# An antibody Fv against a Mesorhizobium YozE family protein

The target is a YozE family protein from Mesorhizobium: MTFNEFITSRRVVDNPYGDFIKQAQGDQCFPAIENWEQIVEYIRDRRLRRGATAAALTVWRHYLSKTRLN

The starting heavy (HC) and light (LC) chains, each numbered sequentially, are: VH: EVQLQQSGAELVRPGALVKLSCKASGFDITYSDSHWVKQRPEQGLELIGWINLEEGNTIYDPKFQDKASITADTSSNTAYLQLSSLTSEDTAVYYCARWGWNLPVYWGQGTTLTVSS VL: DIKMTQSPSSMSASLGESVTITCKASRDLSNVLSWYQQKPWKSPKTLIYYASNLADGVPSRFSGSGSGQDYSLTISSLESDDTATYYCLQIIGLPWTFGSGTKLELK

The predicted pose of the binder on its target:
Amino acid sequence: MTFNEFITSRRVVDNPYGDFIKQAQGDQCFPAIENWEQIVEYIRDRRLRRGATAAALTVWRHYLSKTRLN
Amino acid sequence: EVQLQQSGAELVRPGALVKLSCKASGFDITYSDSHWVKQRPEQGLELIGWINLEEGNTIYDPKFQDKASITADTSSNTAYLQLSSLTSEDTAVYYCARWGWNLPVYWGQGTTLTVSS
Amino acid sequence: DIKMTQSPSSMSASLGESVTITCKASRDLSNVLSWYQQKPWKSPKTLIYYASNLADGVPSRFSGSGSGQDYSLTISSLESDDTATYYCLQIIGLPWTFGSGTKLELK
């Protein structure tokens, strides 16, 4: 499962985690993400607001947990 | 203002079970992973595991998989660490930890667990 | 797991000196590394987050630097209150991993 497939499958909740999911799902030019550095670049390139990095790290670590163990 | 308030010290006998708590205030618990960390006397910090508060899934360091159970109650912003089959090796201070909006890690004050025969 | 190699394990220094503690990761952390101060019987206190950002209430004589796999904490103008153990922590990977700590003692 790719990060982009993980993102597509997420329900958008009303919190900063969900805000990142909604941003990514709505971005027709969302890049192929394979590592954290690419998420940092994405956040910078889209000028996402304060708290986006912490929310994205939570999303990224959630993805890693889904692909690592189960 | 982020604060993590942990439950009080515990003195228990070997073989017992204990449940420690960590109440968060000042941030949305459903968005920030809750971590538990062990520190034995004069030792470094060891991660026990964490709970992802979006789906409630838990991840454990392999050496704690049969020792620890991590849960959370999002309605009370409280995370829990349950330790079972206690031995003297479990005597330690236990910290909860989370990150905030800009990624600083916030630590609870710690809970001292003493396992004594 | 991401291995964190922290050095030195201990050091002694005089008041007013500057010291540097280093942390090397087994892979690129993309600056997702923090530094903590821990005094005996106290919880860790965040000094630096995201490699170089000073946490609220921390004196400016603490600074963090580095990128990729190599990071440093510098404490300038040492004060007696700086006697503590210092840890680095990476939070990008599964699991979190800590440096082994650096005990700093004032002469």
């Amino acid at each position: 499962m790719t990060f982009n497939e993980f993102i597509t499958s997420r329900r958008v909740v009303d919190n900063p985690y969900g805000d990142f999911i909604k941003q990514a799902q709505g971005d027709q030019c969302f890049p192929a993400i394979e590592n954290w550095e690419q998420i940092v670049e994405y956040i910078r390139d889209r000028r996402l607001r304060r708290g986006a990095t912490a929310a994205a790290l939570t999303v990224w670590r959630h993805y890693l947990s889904k692909t690592r163990l189960n | 203002e982020v604060q993590l308030q942990q439950s009080g010290a515990e003195l228990v006998r070997p073989g017992a079970l204990v449940k420690l708590s960590c109440k968060a205030s000042g941030f949305d618990i459903t968005y920030s992973d809750s971590h538990w960390v062990k520190q034995r006397p004069e030792q470094g910090l060891e991660l026990i595991g964490w709970i992802n508060l979006e789906e409630g899934n838990t991840i454990y360091d392999p050496k704690f998989q049969d020792k620890a159970s991590i849960t959370a109650d999002t309605s009370s912003n409280t995370a829990y660490l349950q330790l079972s089959s206690l031995t003297s090796e479990d005597t330690a201070v236990y910290y909860c930890a989370r990150w905030g909006w800009n990624l600083p890690v916030y630590w609870g004050q710690g809970t001292t667990l003493t396992v004594s025969s | 797991d991401i291995k964190m190699t922290q050095s030195p394990s201990s050091m002694s220094a005089s008041l007013g000196e500057s010291v540097t503690i280093t942390c090397k990761a087994s892979r690129d952390l993309s600056n997702v590394l923090s530094w903590y101060q821990q005094k005996p019987w106290k919880s860790p206190k965040t000094l630096i987050y995201y490699a170089s950002n000073l946490a609220d209430g921390v004196p400016s004589r603490f600074s963090g630097s580095g990128s990729g796999q190599d990071y440093s904490l510098t404490i300038s103008s040492l004060e007696s209150d700086d006697t503590a153990t210092y840890y680095c922590l990476q939070i990008i990977g599964l699991p979190w991993t800590f440096g082994s700590g650096t005990k700093l003692e004032l002469k």

Nothing here is measured in a laboratory: all structures are computed, and each outcome is judged by a model's score for the predicted interface.

## CDR-H2, CDR-L3 and their neighbours

The first design combines HC E54->Y, HC E55->D, LC I92->V and LC P95->L. HC E54 lies against target Y17, and HC E55 forms salt bridges with target R10 and K66 and a hydrogen bond to H62. LC I92 touches target W36, while LC P95 has no steady partner. Predicted binding is much stronger, and this becomes the parent sequence. HC Y54 now rests on target R10, HC D55 keeps only the R10 salt bridge, and LC V92 still meets target W36. Ring-on-arginine packing may help, but no mutation can be credited individually.

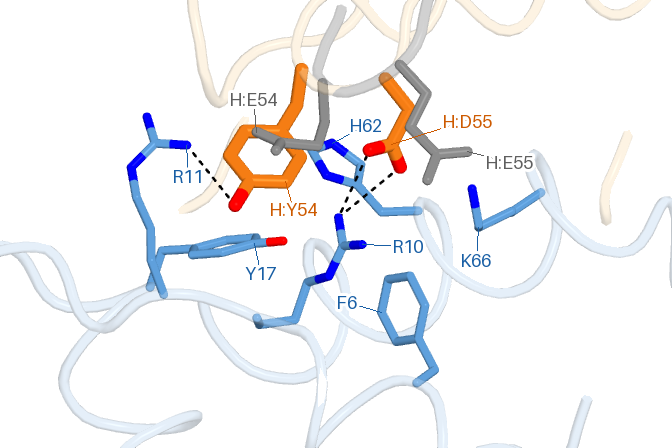
HC E54->Y and E55->D near target R10, Y17, H62 and K66, with the old binder overlaid on the new pose (old side chains gray, new orange, target blue). These views use one predicted model apiece and draw its polar contacts as dashes; the text follows the consensus of the predictions, so the two can differ.

Next come HC W101->F, LC I91->F and LC G93->W. HC W101 covers target N15, P16, Y17 and A55. LC I91 packs against target L57, and the backbones of LC I91 and G93 both hydrogen-bond to target R61. The design ranks lower and is dropped. HC F101 shifts to target R50 and G51, LC F91 loses its R61 bond, and LC W93 reaches target N70. Two added rings in CDR-L3 may displace the binder.

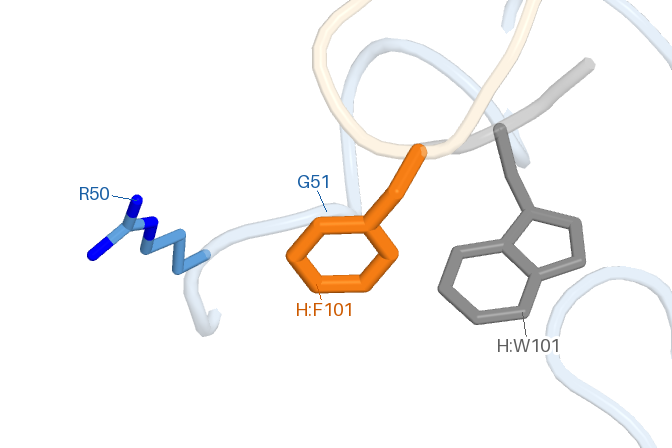
HC W101->F beside target R50 and G51, with the old binder overlaid on the new pose.

The third design carries HC D33->Y, HC I59->F, LC I91->R and LC L94->G. HC D33 hydrogen-bonds to target H62, HC I59 touches target S65 and R68, LC I91 meets target L57 and R61, and LC L94 lies along target L64, S65, R68 and N70. It is far inferior by the score, leaving the parent sequence in place. No reliable pose emerges. Removing an acid and adding an arginine near target R61 is plausibly unfavorable, as is deleting the leucine side chain.

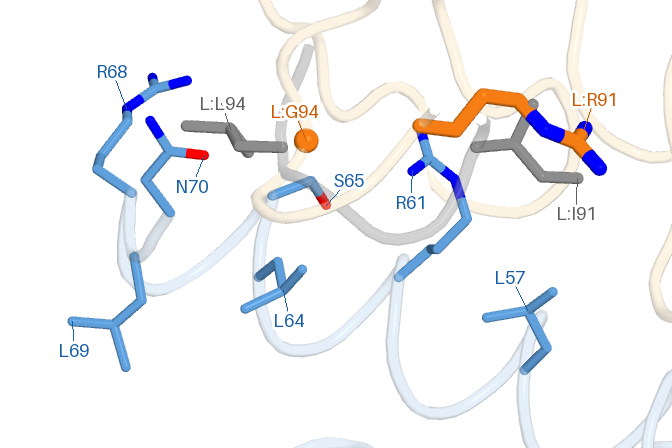
LC L94->G and I91->R, overlaid on the earlier pose near target L57, R61 and L64.

LC V92->L alone enlarges a side chain that touches target W36. The mutation is predicted to be neutral and is not retained. Leucine meets the same tryptophan, suggesting that either aliphatic residue suffices.

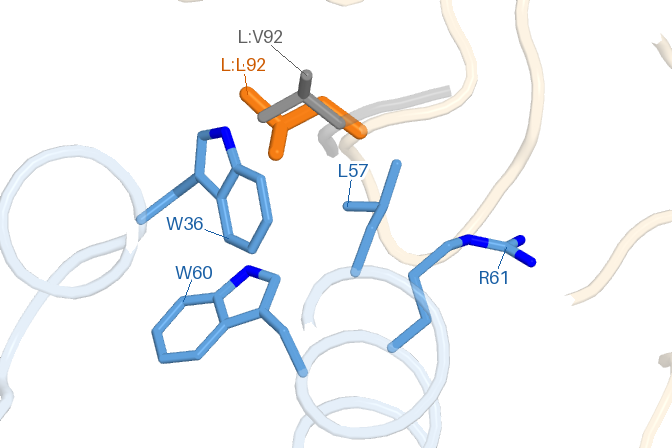
LC V92->L near target W36, L57 and W60.

## CDR-H3 and the loops around target R61

HC P104->K replaces a CDR-H3 proline with no steady target contact. The design is predicted to bind more tightly and becomes the parent sequence. The lysine makes no steady contact either, but HC W101 gains target A54 and HC L103 gains target T53. Removing proline's backbone constraint may let the loop settle against this helix.

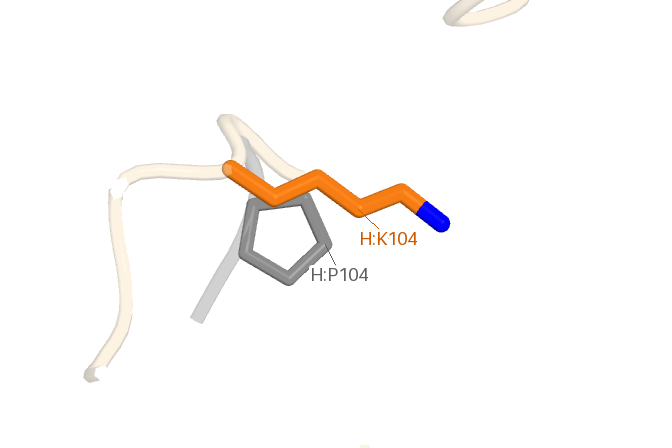
HC P104->K, with the old binder overlaid on the new pose and no target residue close enough to draw.

The sixth design joins HC T30->H, HC I59->T and LC W96->V. HC T30 has no regular partner, HC I59 packs against target S65 and R68, and LC W96 only grazes target R61. Its rank is essentially unchanged, so the parent sequence stays. HC H30 hydrogen-bonds to target N15 and touches P16, whereas HC T59 largely withdraws. Gains and losses may cancel.

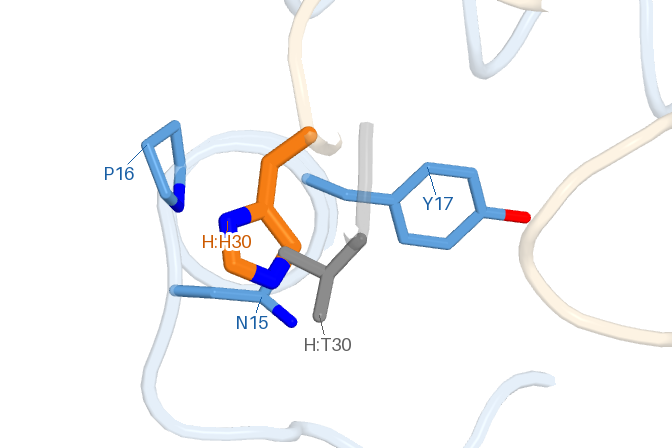
HC T30->H near target N15, P16 and Y17, with the old binder overlaid on the new pose.

HC D28->Q then accompanies LC I91->V, G93->I and L94->I. HC D28 brushes target N15, LC I91 touches target L57, the LC G93 backbone bonds to target R61, and LC L94 contacts target L64, R68, L69 and N70. Predicted binding is much weaker, and the set is discarded. LC V91 no longer packs against target L57, LC I93 loses the R61 bond, and LC I94 shifts to target R61, L64 and S65. Beta-branched residues at LC 93 and 94 may distort the loop.

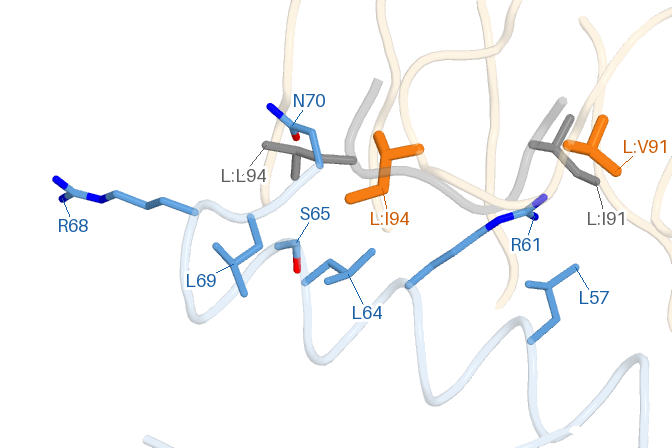
LC L94->I and I91->V near target L57, R61, L64 and R68.

HC D33->Q, made singly, removes the acid from a salt bridge with target R61. The design ranks level with the parent sequence, which is kept. Glutamine hydrogen-bonds to target R61 and the T58 backbone, and HC H35 also engages R61. Hydrogen bonds can apparently stand in for the charge.

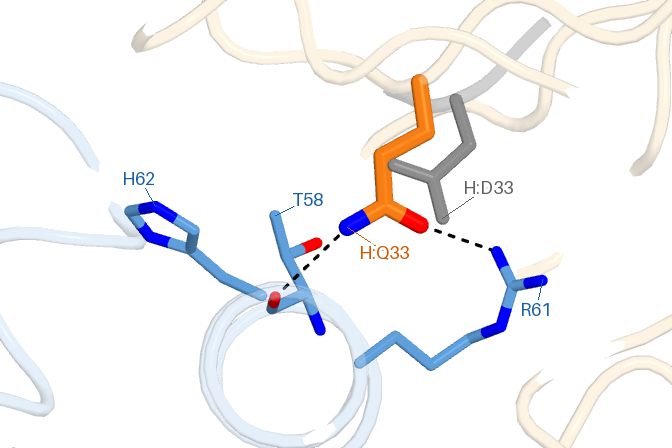
HC D33->Q near target T58, R61 and H62.

The ninth design introduces HC W50->R with LC D28->E, V92->T and L94->F. HC W50 lies against target R61 and S65, and LC D28 adjoins target E37. LC V92 touches target W36 and bonds through its backbone to W60, while LC L94 spans target L64 and the terminal residues. The combination is predicted to be strongly deleterious and is rejected. HC R50 bonds to the backbone of target R61 but brings two positive charges together, a likely penalty. LC T92 loses the W60 bond, and LC F94 retains only target L64 and R68.

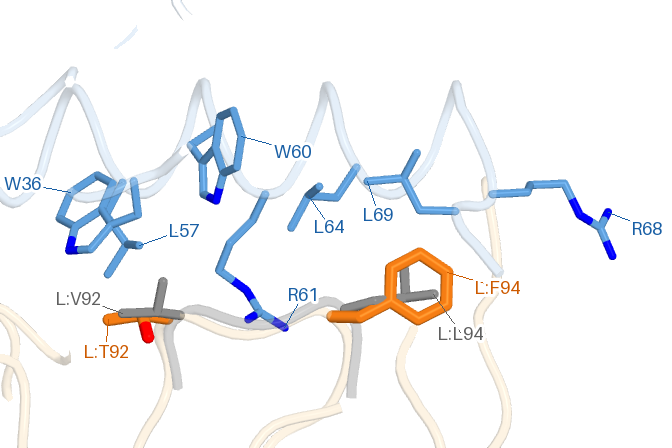
LC L94->F and V92->T near target W36, W60, L64 and R68.

HC W101->F returns on its own, where tryptophan now contacts target P16, A54 and A55. Predicted binding is about the same, and tryptophan stays. Phenylalanine covers target P16, G51 and A54, so a smaller ring seems adequate. This points toward the LC mutations in the second design, although the parent sequence has since changed.

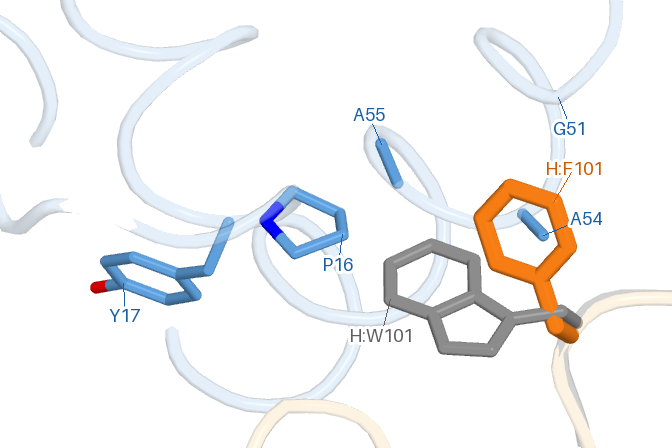
HC W101->F near target P16, G51, A54 and A55.

## The flanks at target H62, E37 and L64

The eleventh design comprises HC Y54->T, HC L103->S, LC S30->A and LC L94->Y. In the parent sequence, these residues respectively contact target H62, T53 and A54, V40, and L64 with the terminal residues. It ranks far lower and is set aside. HC T54 has no steady partner, HC S103 makes only glancing contact, LC A30 keeps target V40, and LC Y94 loses target L69 and N70. Reduced packing at several sites is a likely cause.

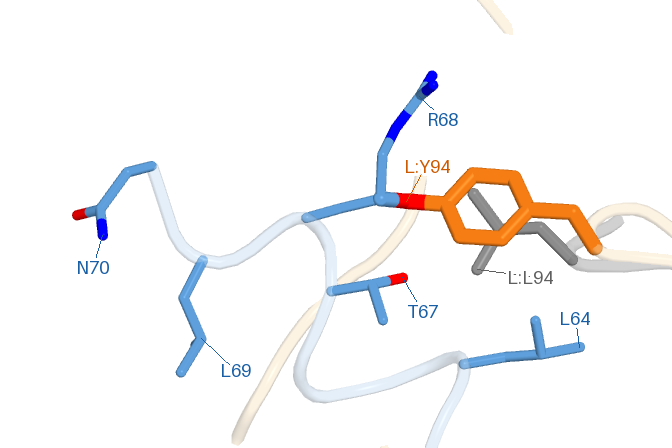
LC L94->Y near target L64, R68, L69 and N70.

HC Y54->D, LC S30->Y and LC L94->I revisit the residues facing target H62, V40 and L64, respectively. The design is predicted to bind much more weakly and is not carried forward. LC Y30 spreads across target W36, E37 and V40, but HC D54 scarcely reaches target H62 and LC I94 gives up target L69 and N70. These losses may outweigh the added ring, which could itself crowd the interface.

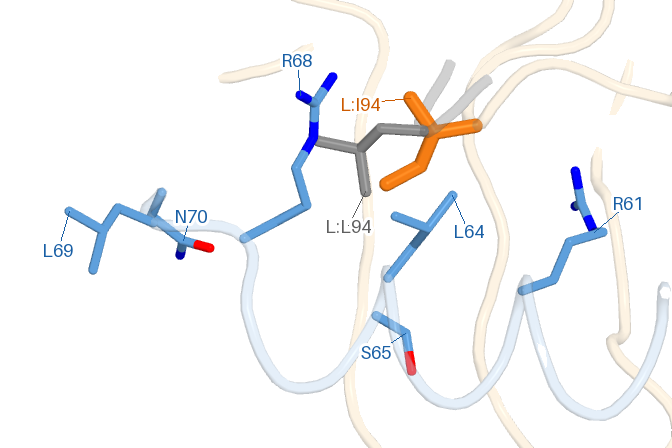
LC L94->I near target L64, R68, L69 and N70.

HC N52->G deletes a side chain that packs against target H62 and S65. The effect is predicted to be neutral, and the parent sequence stands. Glycine makes no lasting contact, so the asparagine appears dispensable here.

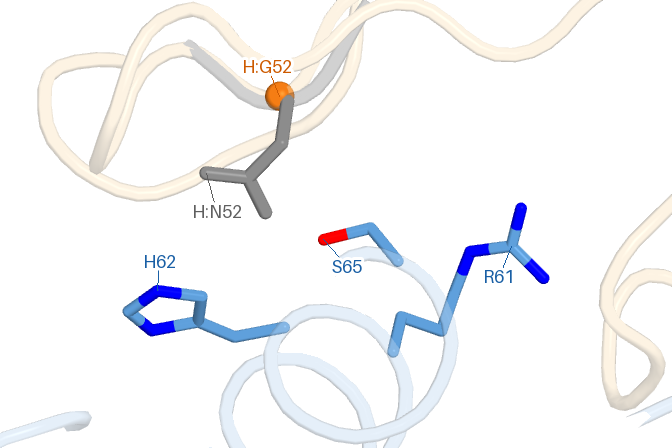
HC N52->G near target R61, H62 and S65.

LC D28->E lengthens an acid lying against the like-charged target E37. The design is equivalent by the score and is not adopted. Glutamate preserves both the contact and the charge, which probably explains the result and makes it an unlikely culprit in the ninth design.

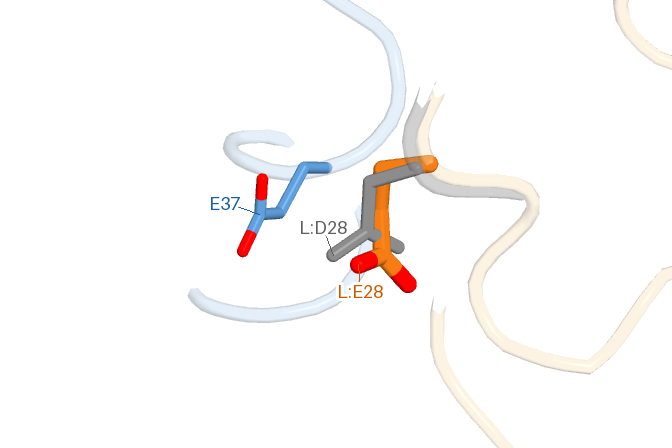
LC D28->E beside target E37.

The fifteenth design groups HC Y54->D, LC V92->I and LC L94->I, at residues touching target H62, W36 and W60, and L64 with the terminal residues. Predicted binding is weaker, so the parent sequence remains. LC I92 keeps target W36 but loses the W60 bond. HC D54 and LC I94 shed the same contacts as in the twelfth design, casting suspicion on this shared pair without separating the two.

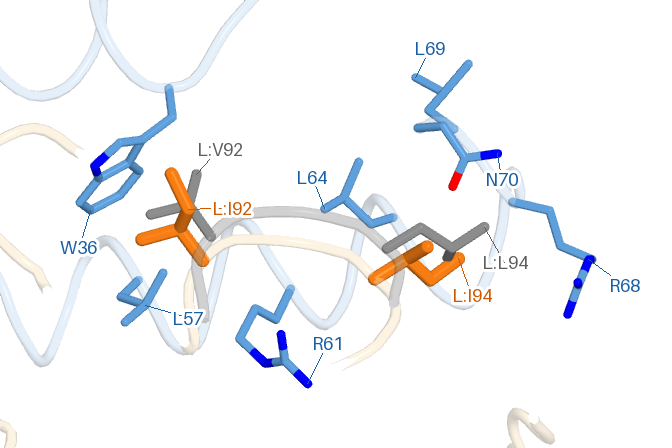
LC L94->I and V92->I near target W36, L64 and R68.

## CDR-H1 and the central loops

HC D33->R, HC L103->V, LC R27->F and LC G93->D are tested together. HC D33 and the LC G93 backbone both engage target R61, HC L103 touches target T53 and A54, and LC R27 bonds to the target N70 backbone. The design ranks far below the parent sequence and is abandoned. Its pose is too uncertain to assign contacts, but turning the R61 salt bridge into a repulsion is a plausible cause.

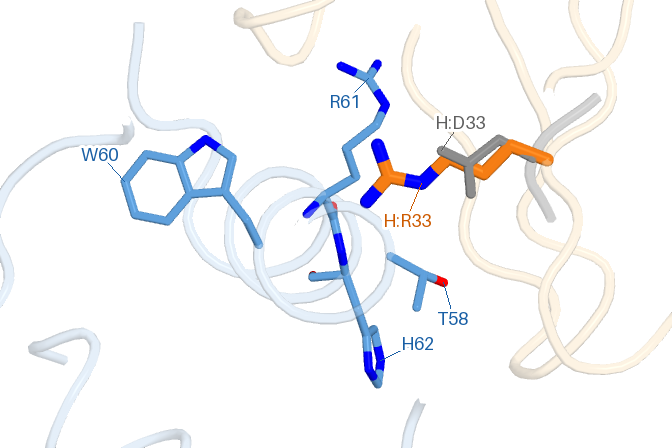
HC D33->R, overlaid on the earlier pose near target T58, R61 and H62.

Another design brings together HC Y31->E, HC N57->H, LC G93->P and LC L94->I. HC Y31 lies on target N15 and Y17, HC N57 bonds to the target S65 backbone, and LC G93 and L94 meet target R61 and L64, respectively. The set is predicted to be markedly deleterious and is not kept. HC H57 preserves its bond, but HC E31 only skims target N15. LC P93 loses the R61 bond, and LC I94 takes it up. Lost aromatic packing and a stiffened CDR-L3 may both contribute.

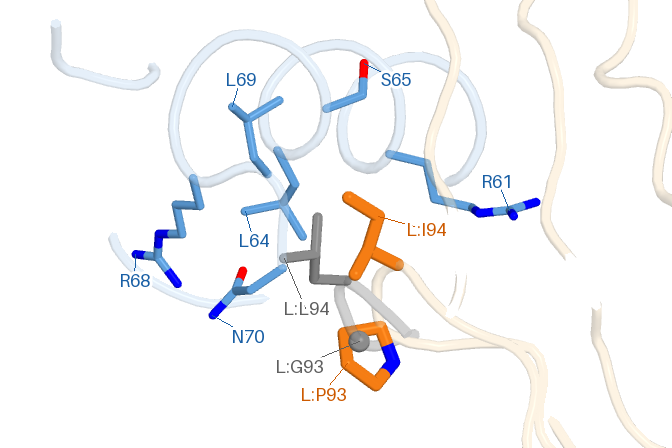
LC L94->I and G93->P near target R61, L64 and S65.

The eighteenth design carries HC I29->F, L53->G and W99->P. HC I29 and L53 lack steady contacts, whereas HC W99 packs against target A54, L57, T58 and R61. It is superior by the score and becomes the parent sequence. HC F29 and P99 have no steady partners, and HC G53 only brushes target H62. New hydrogen bonds join the HC T30 backbone to target N15, HC D33 to target H62, and HC H35 to target R61. Reshaped loops may compensate for the lost tryptophan, though the contacts do not identify which mutation helps.

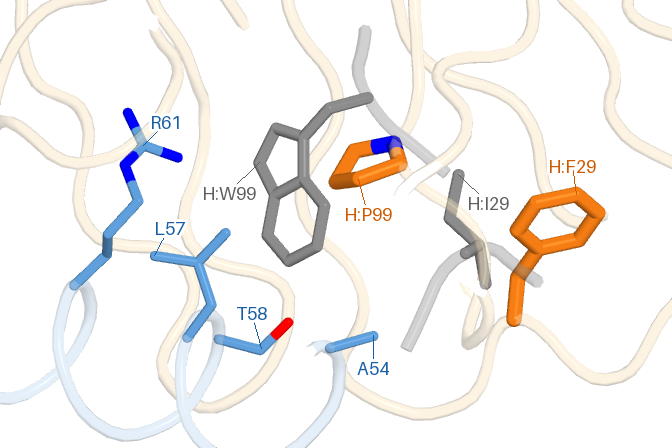
HC W99->P and I29->F, shown with target A54, L57, T58 and R61.

## The interface as a whole

This last design is the best overall, ranking far above the start with a confidently predicted interface. It carries HC I29->F, L53->G, E54->Y, E55->D, W99->P and P104->K, with LC I92->V and P95->L.

Its sequence is: VH: EVQLQQSGAELVRPGALVKLSCKASGFDFTYSDSHWVKQRPEQGLELIGWINGYDGNTIYDPKFQDKASITADTSSNTAYLQLSSLTSEDTAVYYCARPGWNLKVYWGQGTTLTVSS VL: DIKMTQSPSSMSASLGESVTITCKASRDLSNVLSWYQQKPWKSPKTLIYYASNLADGVPSRFSGSGSGQDYSLTISSLESDDTATYYCLQIVGLLWTFGSGTKLELK

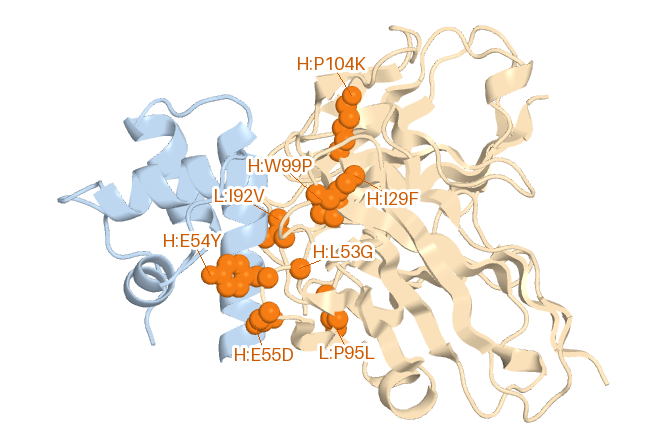
The final complex, with the target pale blue, the binder pale orange and mutated side chains as orange spheres.

The predictions favor surrounding target R61 with polar partners: aspartate or glutamine at HC 33, histidine at HC 35 and the backbone of LC G93, with HC W50 packed alongside. They also favor aromatic cover for target R10, P16 and Y17, supplied by HC Y54, Y31 and W101, with phenylalanine tolerated at HC 101. Aliphatic residues suit the remaining patches: HC L103 at target T53 and A54, LC I91 at target L57, valine or leucine at LC 92 against target W36, and LC L94 at target L64. Loop positions without direct contacts can matter too, as HC 104 shows.

The predictions disfavor arginine near target R61, small polar residues at HC 54, and the tested replacements of LC I91, G93 and L94. These mutations occur only in combinations, so the warnings rest on recurring patterns rather than isolated effects.